Mutations at the interface of a minibinder and a GFA family protein

The target was a GFA family protein from Alphaproteobacteria, possibly a single domain of it. Its site comprised a protruding loop, the adjoining strands and several nearby basic side chains. The binder, a helical protein of 66 residues, approached mainly through its first and fourth helices, the turn after the first helix, and its C-terminal tail.

Target sequence: MNRTAQCLCGGLRAIVSAPPQGVTICHCRDCQRRSGVPLTCNAFFRTADVRLEGAHRVYVRDGQEGRKVRHHFCPDCGTTVFSQGEKFPGLCMVVVGAFADPDFPAPTASVFEETMHRWVLLPPGIEHYAQGRAAGALKPKPA

Starting binder: SELKEQAKSAPPEVREAFEEFVEKQLGGEDAEELYEEPAKDEQFEKLYDAFLKENGSKFIASLASQ

A model of the two together, with the target as the first chain:
């Protein structure tokens, strides 16, 4: 069964044909500033499982280690729906909020908690990371 | 292919994990040929797709930190 994410006005859509590879919360300041909310939640998919429809613009920013991140947003309403980074080819991100589905799979990891807002409470059982992963360390930080 | 060219530029962790996956799938065949030979593009993409299905979740936290 396909799921569809969309911008506020519906003009930009991402149709996904598979479950997400993973769902992650990010608290870094760049994510906060880009989104205008205190944390972001992104679902990762194989790019081959995502079809992007509608007009969009792309904002390119620097990520870690000089690698670019591309954010696709609706030119009419401004909503970012889809993003790609250079760090893991073949995967992309869809903003979980754009599905507007309370039954969407829950996040399993939370990264950059050093800048997490003090009032945020996260689900039990989630992996916690103070920062991102420079060398791909996957072990969770103890709660 | 575009996927192959992007994969050549991936962090060492990702490249090494894919190469280990390939060795297991093909019984020790040299992954270098998959990267370099245009005739191998279809095989590369099939193996990389399988690699992502089995291993993509390992690297998701690293991606979220971008």
């Amino acid at each position: 069964m396909n799921r569809t994410a969309q911008c506020l006005c519906g003009g930009l859509r991402a149709i996904v044909s598979a479950p997400p590879q993973g769902v992650t919360i990010c608290h870094c300041r760049d994510c906060q500033r880009r989104s205008g909310v205190p944390l972001t939640c992104n679902a990762f998919f194989r790019t081959a499982d995502v079809r992007l429809e509608g007009a969009h613009r792309v904002y390119v920013r620097d990520g870690q280690e000089g690698r670019k991140v591309r954010h696709h947003f609706c030119p009419d309403c401004g909503t970012t729906v889809f993003s790609q980074g250079e760090k893991f080819p073949g995967l992309c991100m869809v903003v979980v909020g754009a599905f507007a589905d309370p039954d969407f799979p829950a996040p399993t990891a939370s990264v950059f908690e050093e800048t997490m807002h003090r009032w945020v409470l996260l689900p039990p059982g989630i992996e916690h990371y103070a920062q991102g992963r420079a060398a791909g360390a996957l072990k969770p930080k103890p709660a | 292919s575009e996927l192959k060219e992007q994969a050549k530029s991936a962090p060492p962790e990702v490249r090494e994990a894919f190469e280990e996956f390939v060795e297991k799938q093909l019984g020790g065949e040299d992954a270098e040929e998959l990267y370099e030979e245009p005739a191998k593009d279809e095989q590369f993409e099939k193996l990389y797709d399988a690699f992502l299905k089995e291993n993509g979740s390992k690297f998701i936290a690293s991606l979220a930190s971008q």

Nothing was measured in the laboratory; all structures and effects on binding were computed. Each trial mutated the baseline, the best design up to that point, and was compared with it.

The first trial combined P11Y+V14A+A64K, under which predicted affinity went down. Binder P11 had rested on target R67 and K87, binder V14 on target F88, and binder A64 on target T24 and F44. The variant could not be placed on the target with confidence, so the loss could not be traced to any one mutation. The starting design remained the baseline.

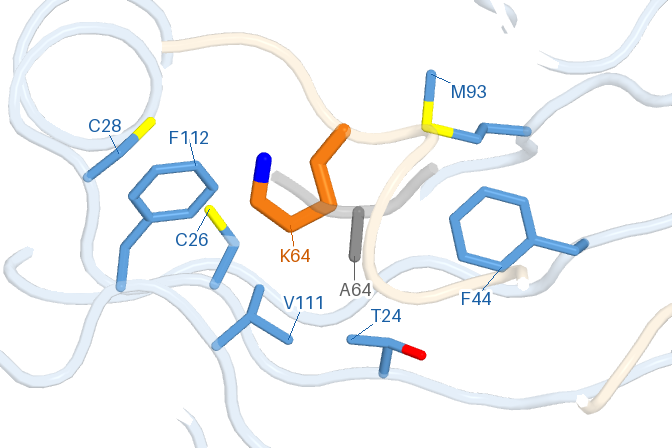
A64K is shown with the old side chain in gray, the new one in orange, and target residues including T24, F44 and F112 in blue. Only one of the repeated predictions is pictured each time, with dashes for its possible hydrogen bonds; only those that persist from model to model count as bonds in the text.

What S65G did to modelled binding was leave it as it was. In the tail, binder S65 had made a backbone hydrogen bond to target Q64 and lain against target F112, whereas glycine only grazed them. Those contacts apparently contributed little, and the baseline stood.

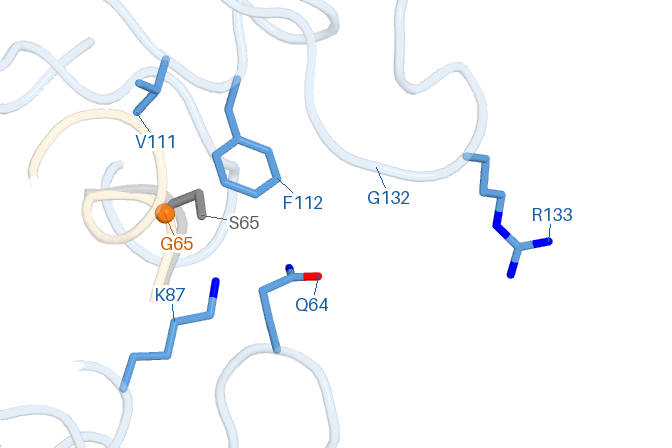
S65G is shown with target Q64, V111 and F112.

Seemingly, the I60V+S65G variant had the same predicted affinity as the baseline, and it was not kept. In the fourth helix, the smaller valine preserved the packing of binder I60 against target G22 and F44 and also met target Q21. The glycine again made only glancing contact, and binder Q66 left target K87.

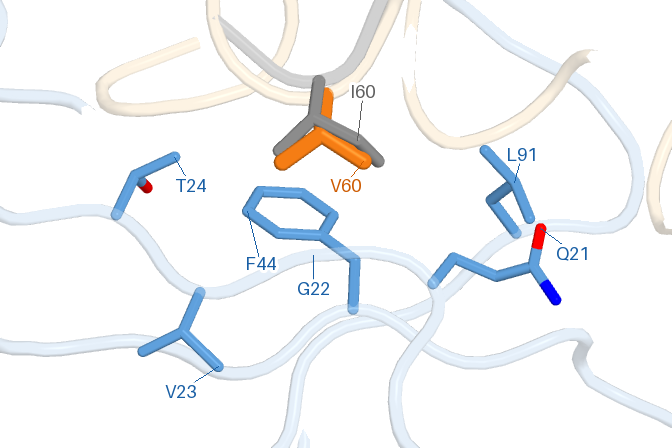
I60V is shown with target Q21, G22 and F44.

For P11D, computed binding went up. Proline, in the turn after the binder's first helix, had packed against target R67 and K87. Aspartate stayed against K87 and formed a backbone-to-backbone hydrogen bond with it. Proline lacks an amide hydrogen and restricts the chain, so its removal plausibly allowed this pairing, which seemed to outweigh placing an acid near target E65. The variant became the baseline.

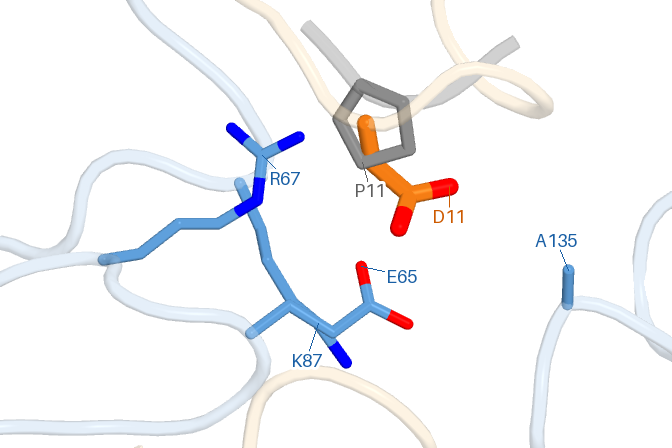
P11D is shown with target E65, R67 and K87.

Against that baseline, S9N+V14F was predicted to make a better binder. Asparagine kept the backbone hydrogen bond from binder position 9 to target R67. In the second helix, valine had reached only target F88, while phenylalanine covered F88, P89 and L91, as binder Y48, F51 and L52 lost contact with F88. A broad ring suits such a nonpolar patch and was the likelier cause, although it was not tested alone. Both mutations were carried forward.

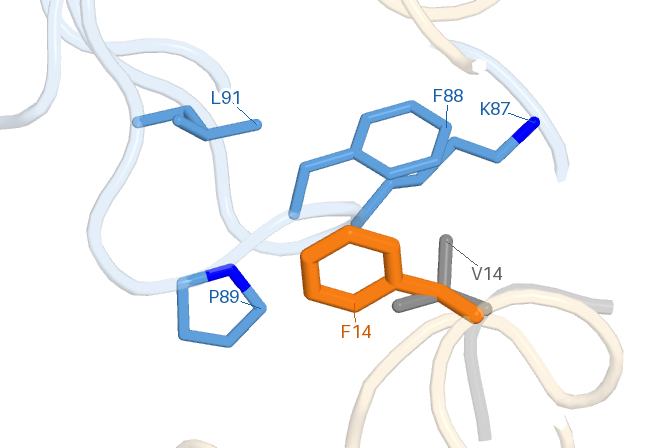
V14F is shown with target F88, P89 and L91.

Under S62D+Q66I, predicted affinity held steady. Binder D62 retained the serine's contact with target F88 and added hydrogen bonds to the backbone of target R133 and A134. At the end of the tail, isoleucine still touched target V69 but lost the glutamine's packing on target G85 and backbone pairing with target Q64. Gains and losses may have cancelled, and neither mutation was retained.

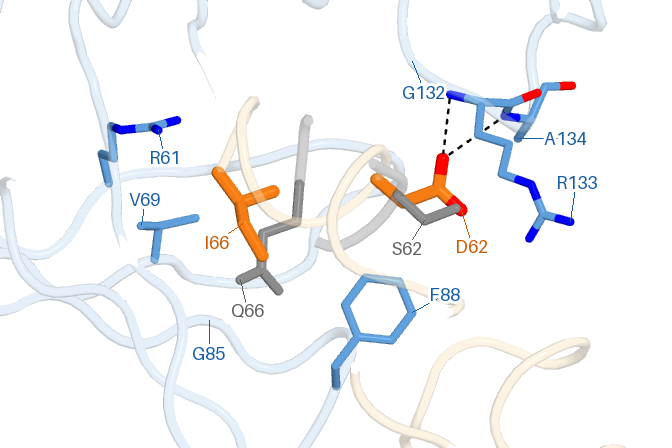
Q66I and S62D are shown with target V69, G85, F88, R133 and A134.

What A7F+L63I did to modelled binding was strengthen it, and the pair entered the baseline. Binder F7, like the alanine before it, only brushed target P89, and binder I63 met the same target F44, F88 and L91 as leucine had. Elsewhere, binder N9 gained a hydrogen bond to target E86 and binder Y48 settled on P89, while binder F14 left L91. The mutated residues' own contacts did not explain the gain.

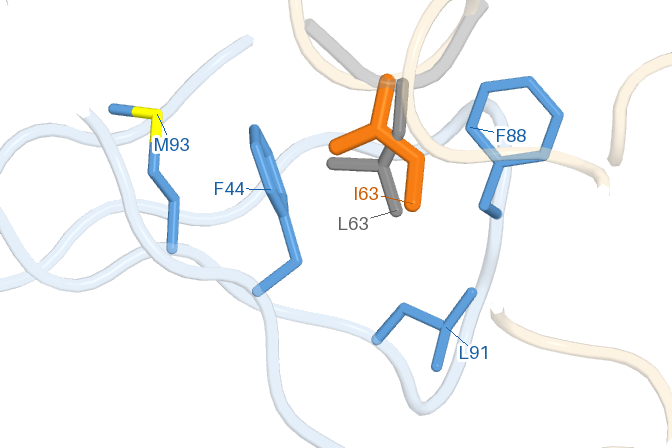
L63I is shown with target F44, F88, L91 and M93.

The D49F+S65T variant appeared to have far lower computed affinity than the baseline, and it was discarded. In the fourth helix, binder D49 had formed a salt bridge with target R46; phenylalanine made only a backbone hydrogen bond there, and binder K53 lost contact with the arginine. Binder T65 stayed on target F112 without the serine's bond to target Q64. Since glycine had given up that bond harmlessly, the lost charge pair was the more probable cause.

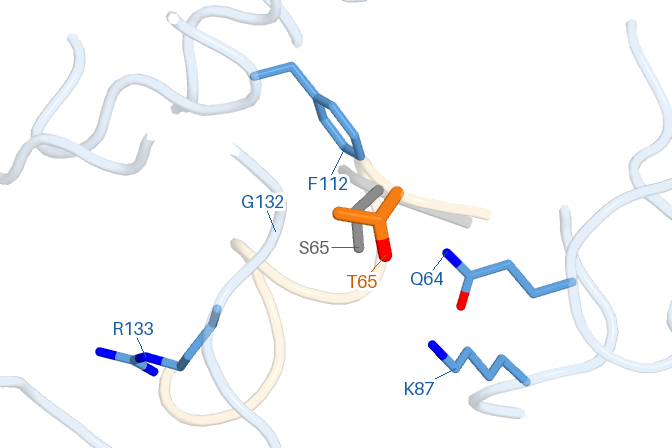
S65T is shown with target Q64, K87 and F112.

For S57Y+S62Q, predicted binding stayed put, as did the baseline. Binder S57 had scarcely reached target Q21, and the tyrosine variant made a backbone hydrogen bond to it. Binder Q62 remained on target F88 and exchanged the serine's hydrogen bond to target R133 for packing against it.

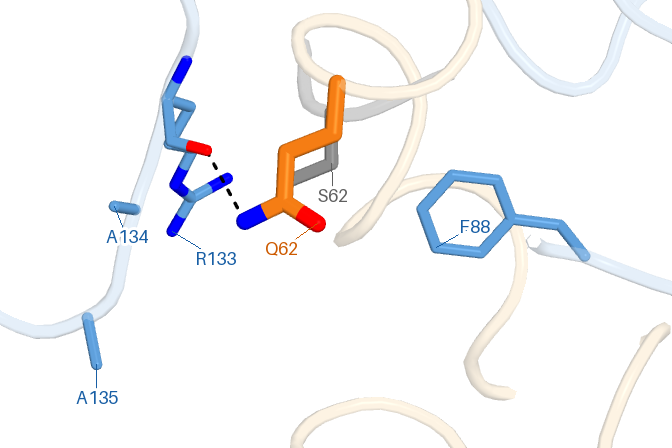
S62Q is shown with target F88, R133 and A134.

Against the baseline, N9V+D11Q was predicted to leave a poorer binder, and it was set aside. Both binder positions kept their backbone hydrogen bonds, to target R67 and K87 respectively. Valine, however, could not replace the asparagine's hydrogen bond to target E86, and glutamine gave up the salt bridge that D11 had by then formed with K87. These polar contacts together seemed worth more than relief from the like charge of target E65.

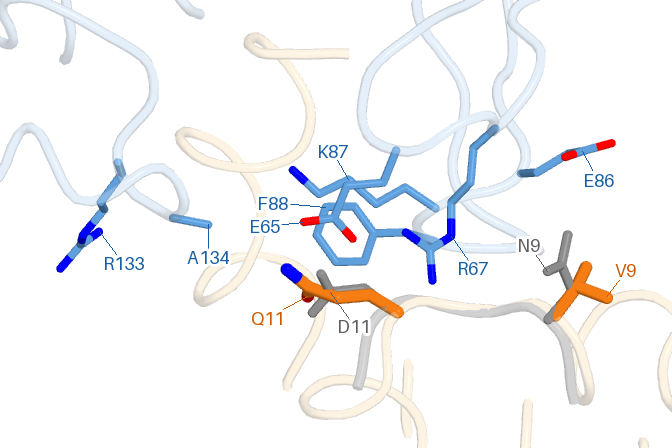
D11Q and N9V are shown with target E65, R67, E86 and K87.

Under S62D alone, modelled affinity was level with the baseline, which was retained. Serine had already touched target F88 and hydrogen-bonded to target R133. Aspartate also touched F88, packed on R133 and bonded to its backbone, apparently an even exchange.

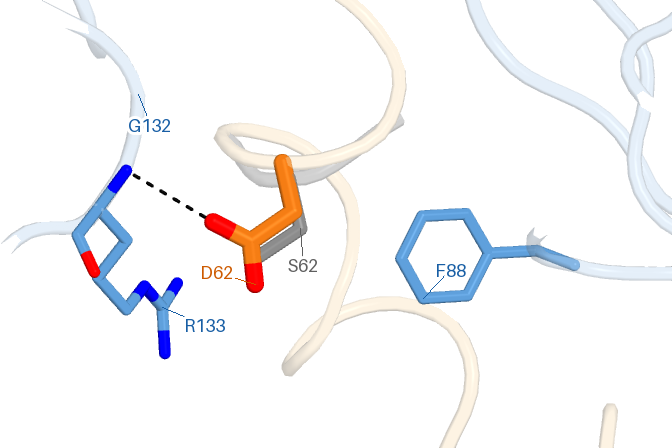
S62D is shown with target F88, G132 and R133.

What E29K did to predicted binding was leave it unchanged, so it was not adopted. Neither glutamate nor lysine in this binder loop made lasting contact with the target, which probably explained why reversing the charge had no effect.

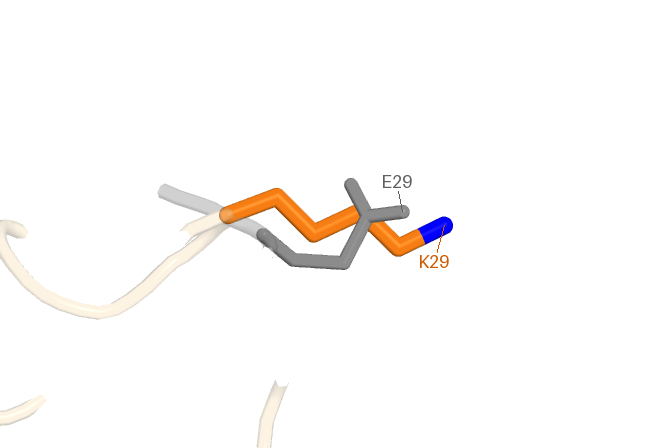
E29K is shown with no target residue close enough to be drawn.

Seemingly, the E13K+F14M+L52I variant had lower predicted affinity, and the baseline stood. Binder position 13 made no stable contact with either charge. Binder M14 reached target F88 but lost the phenylalanine's contact with P89. Binder I52 kept target R46 and L91 but lost the leucine's packing on target G90 and backbone bond to target Q21. Thinner coverage of the target loop was a reasonable explanation, though the mutations were not separated.

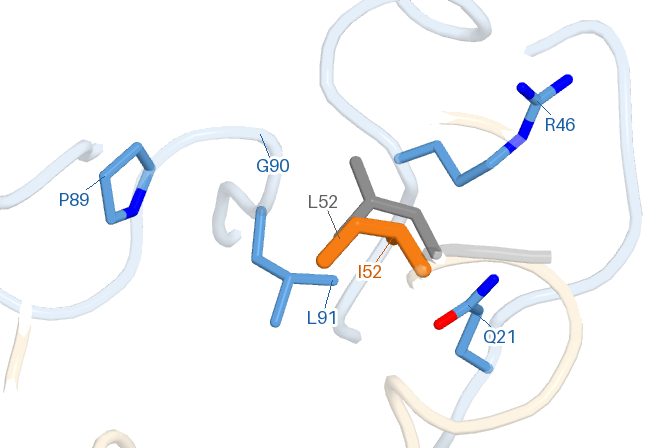
L52I is shown with target Q21, R46, G90 and L91.

For F59S+A64L+S65D, computed binding went down and the binder shifted on the target. Serine at binder position 59 lost the phenylalanine's contact with target F88. Binder L64 lay on F88, where alanine had lain on target F44, and binder D65 kept neither target Q64 nor F112. Removing an aromatic partner of F88 may have loosened the interface, but the tail mutations could also have done so. None was kept.

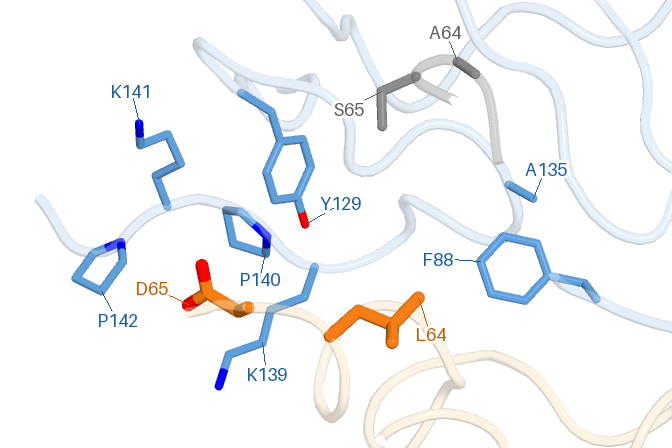
S65D and A64L are shown with target F88, Y129 and A135, the old binder laid onto the new pose.

Against the baseline, A64F was predicted to give a weaker binder. Alanine had touched just target F44, whereas phenylalanine spread across target F44, V69, S83, Q84, G85 and M93 and made a backbone hydrogen bond to target R61. Meanwhile, binder A61 left target Y129 and binder S62 left target F88. Accommodating the ring may have displaced the preceding residues, so that richer local packing cost more than it returned. Alanine stayed in the baseline.

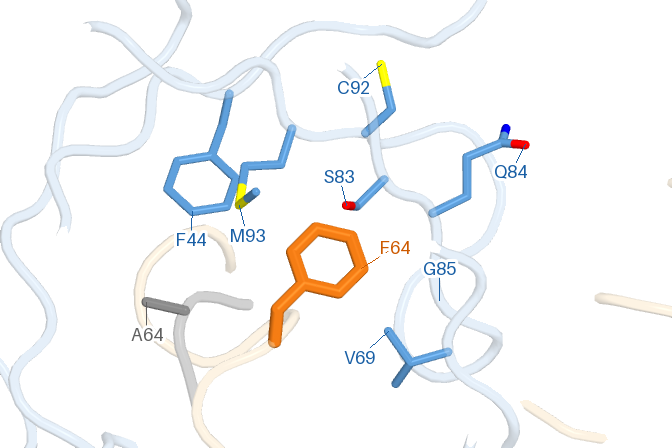
A64F is shown with target F44, V69, S83 and M93, the old binder laid onto the new pose.

Under E13D+D49Y, predicted affinity fell, and the pair was dropped. Binder position 13 again had no persistent partner. Binder Y49 packed on target A48 in place of the salt bridge to target R46, and binder K53 also lost R46. As with phenylalanine, an aromatic ring seemed a poor substitute for the carboxylate, although in neither case had position 49 changed alone.

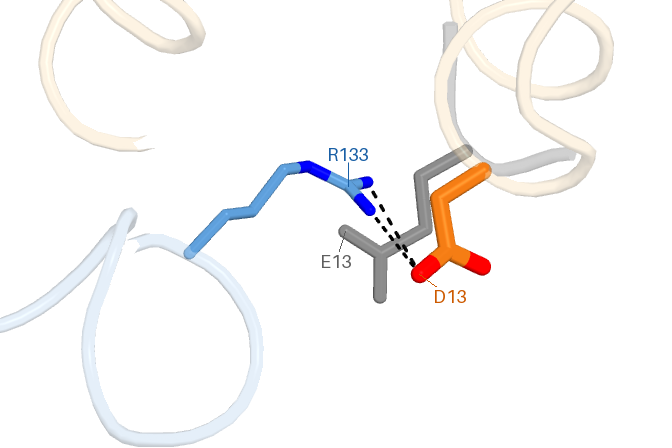
E13D is shown with target R133.

What A64K+S65G+Q66I did to modelled binding was strengthen it, and all three were carried forward. The tail rearranged. Binder position 64 moved from target F44 to target C28, Q64 and F112, with a backbone bond to Q64. Binder position 65 left those last two residues and bonded through its backbone to target R61. Binder position 66 gave up target Q64, G85 and K87; as isoleucine it packed on target F44, S83, Q84 and M93, with backbone hydrogen bonds to target R34, H71 and S83.

Each mutation had appeared earlier, in other company, without benefit. The flexible glycine may have let the chain end turn into the nonpolar surface while the long lysine lay along its edge, but the trial supported only the combination.

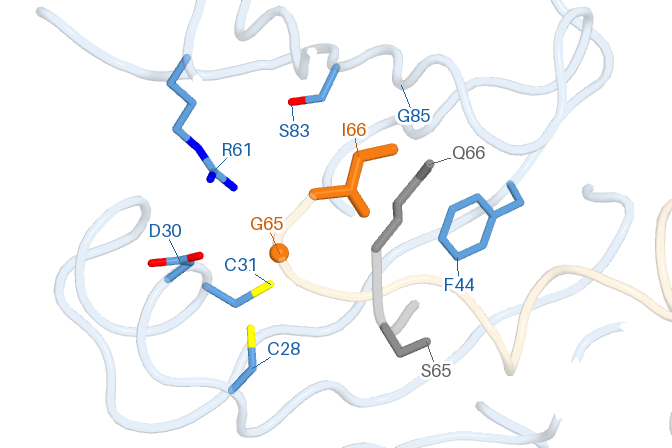
Q66I and S65G are shown with target C28, F44, R61 and S83, the old binder laid onto the new pose.

The K58R+I60V variant seemed to match the new baseline in predicted affinity and did not replace it. Binder K58 had packed on target L138, whereas arginine lay against target G136 and hydrogen-bonded to its backbone. Binder V60 lost target T24 but kept G22 and F44, which apparently sufficed.

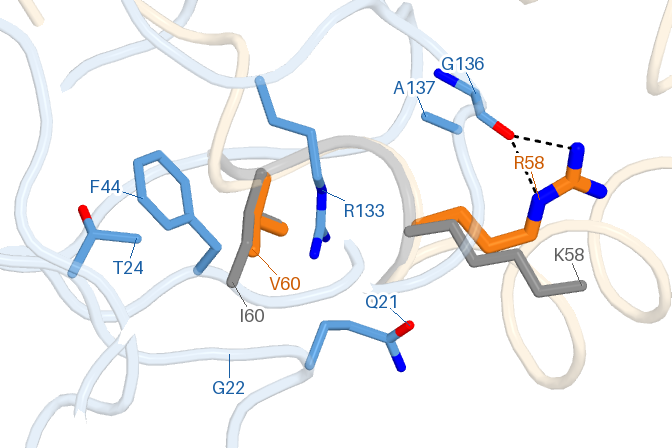
I60V and K58R are shown with target G22, T24, F44 and G136.

For E13D+S57N+I60L, computed binding stayed where it was, and the baseline was kept. Binder position 13, now against target A135 and G136, added a hydrogen bond to the G136 backbone. Binder N57 skimmed target Q21 as serine had, and binder L60 traded target T24 for Q21 while retaining G22 and F44.

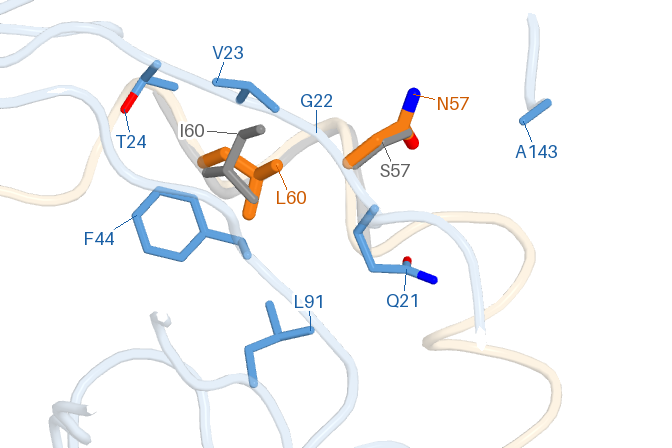
I60L and S57N are shown with target Q21, G22, T24 and F44.

The best design overall carried A7F+S9N+P11D+V14F+L63I+A64K+S65G+Q66I. It was predicted to bind far better than the starting design, with a confidently modelled interface.

Final binder: SELKEQFKNADPEFREAFEEFVEKQLGGEDAEELYEEPAKDEQFEKLYDAFLKENGSKFIASIKGI

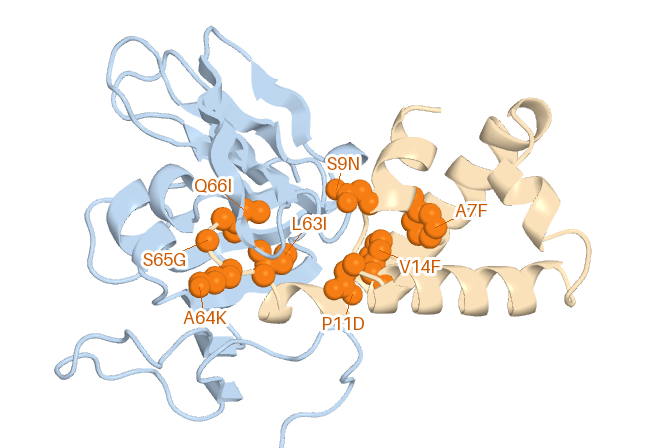
The whole final complex is shown with the target in pale blue, the binder in pale orange, and side chains that differ from the start as orange spheres.

The predictions favored a binder that enclosed the target loop from E86 to L91. On its nonpolar side, they favored phenylalanine at binder position 14 over F88 and P89, supported by binder Y48, L52, F59 and I63. On its polar side, they favored asparagine at binder position 9 for target E86 and aspartate at position 11, paired with the backbone of target K87. An acid at binder position 49 suited target R46. In the tail, binder K64, G65 and I66 were favored together, with the isoleucine against target F44 and M93 and the backbone engaging target R34, R61, H71 and S83. Binder position 60 accepted each branched aliphatic residue tried, while positions 57, 58 and 62 tolerated substitution without benefit.

The predictions argued against proline at binder position 11 and phenylalanine at 64. From grouped mutations, and so less surely, they also disfavored aromatic residues at 49, loss of the rings at 14 and 59, and removal of the polar contacts at 9 and 11. Added contacts alone did not ensure stronger predicted binding.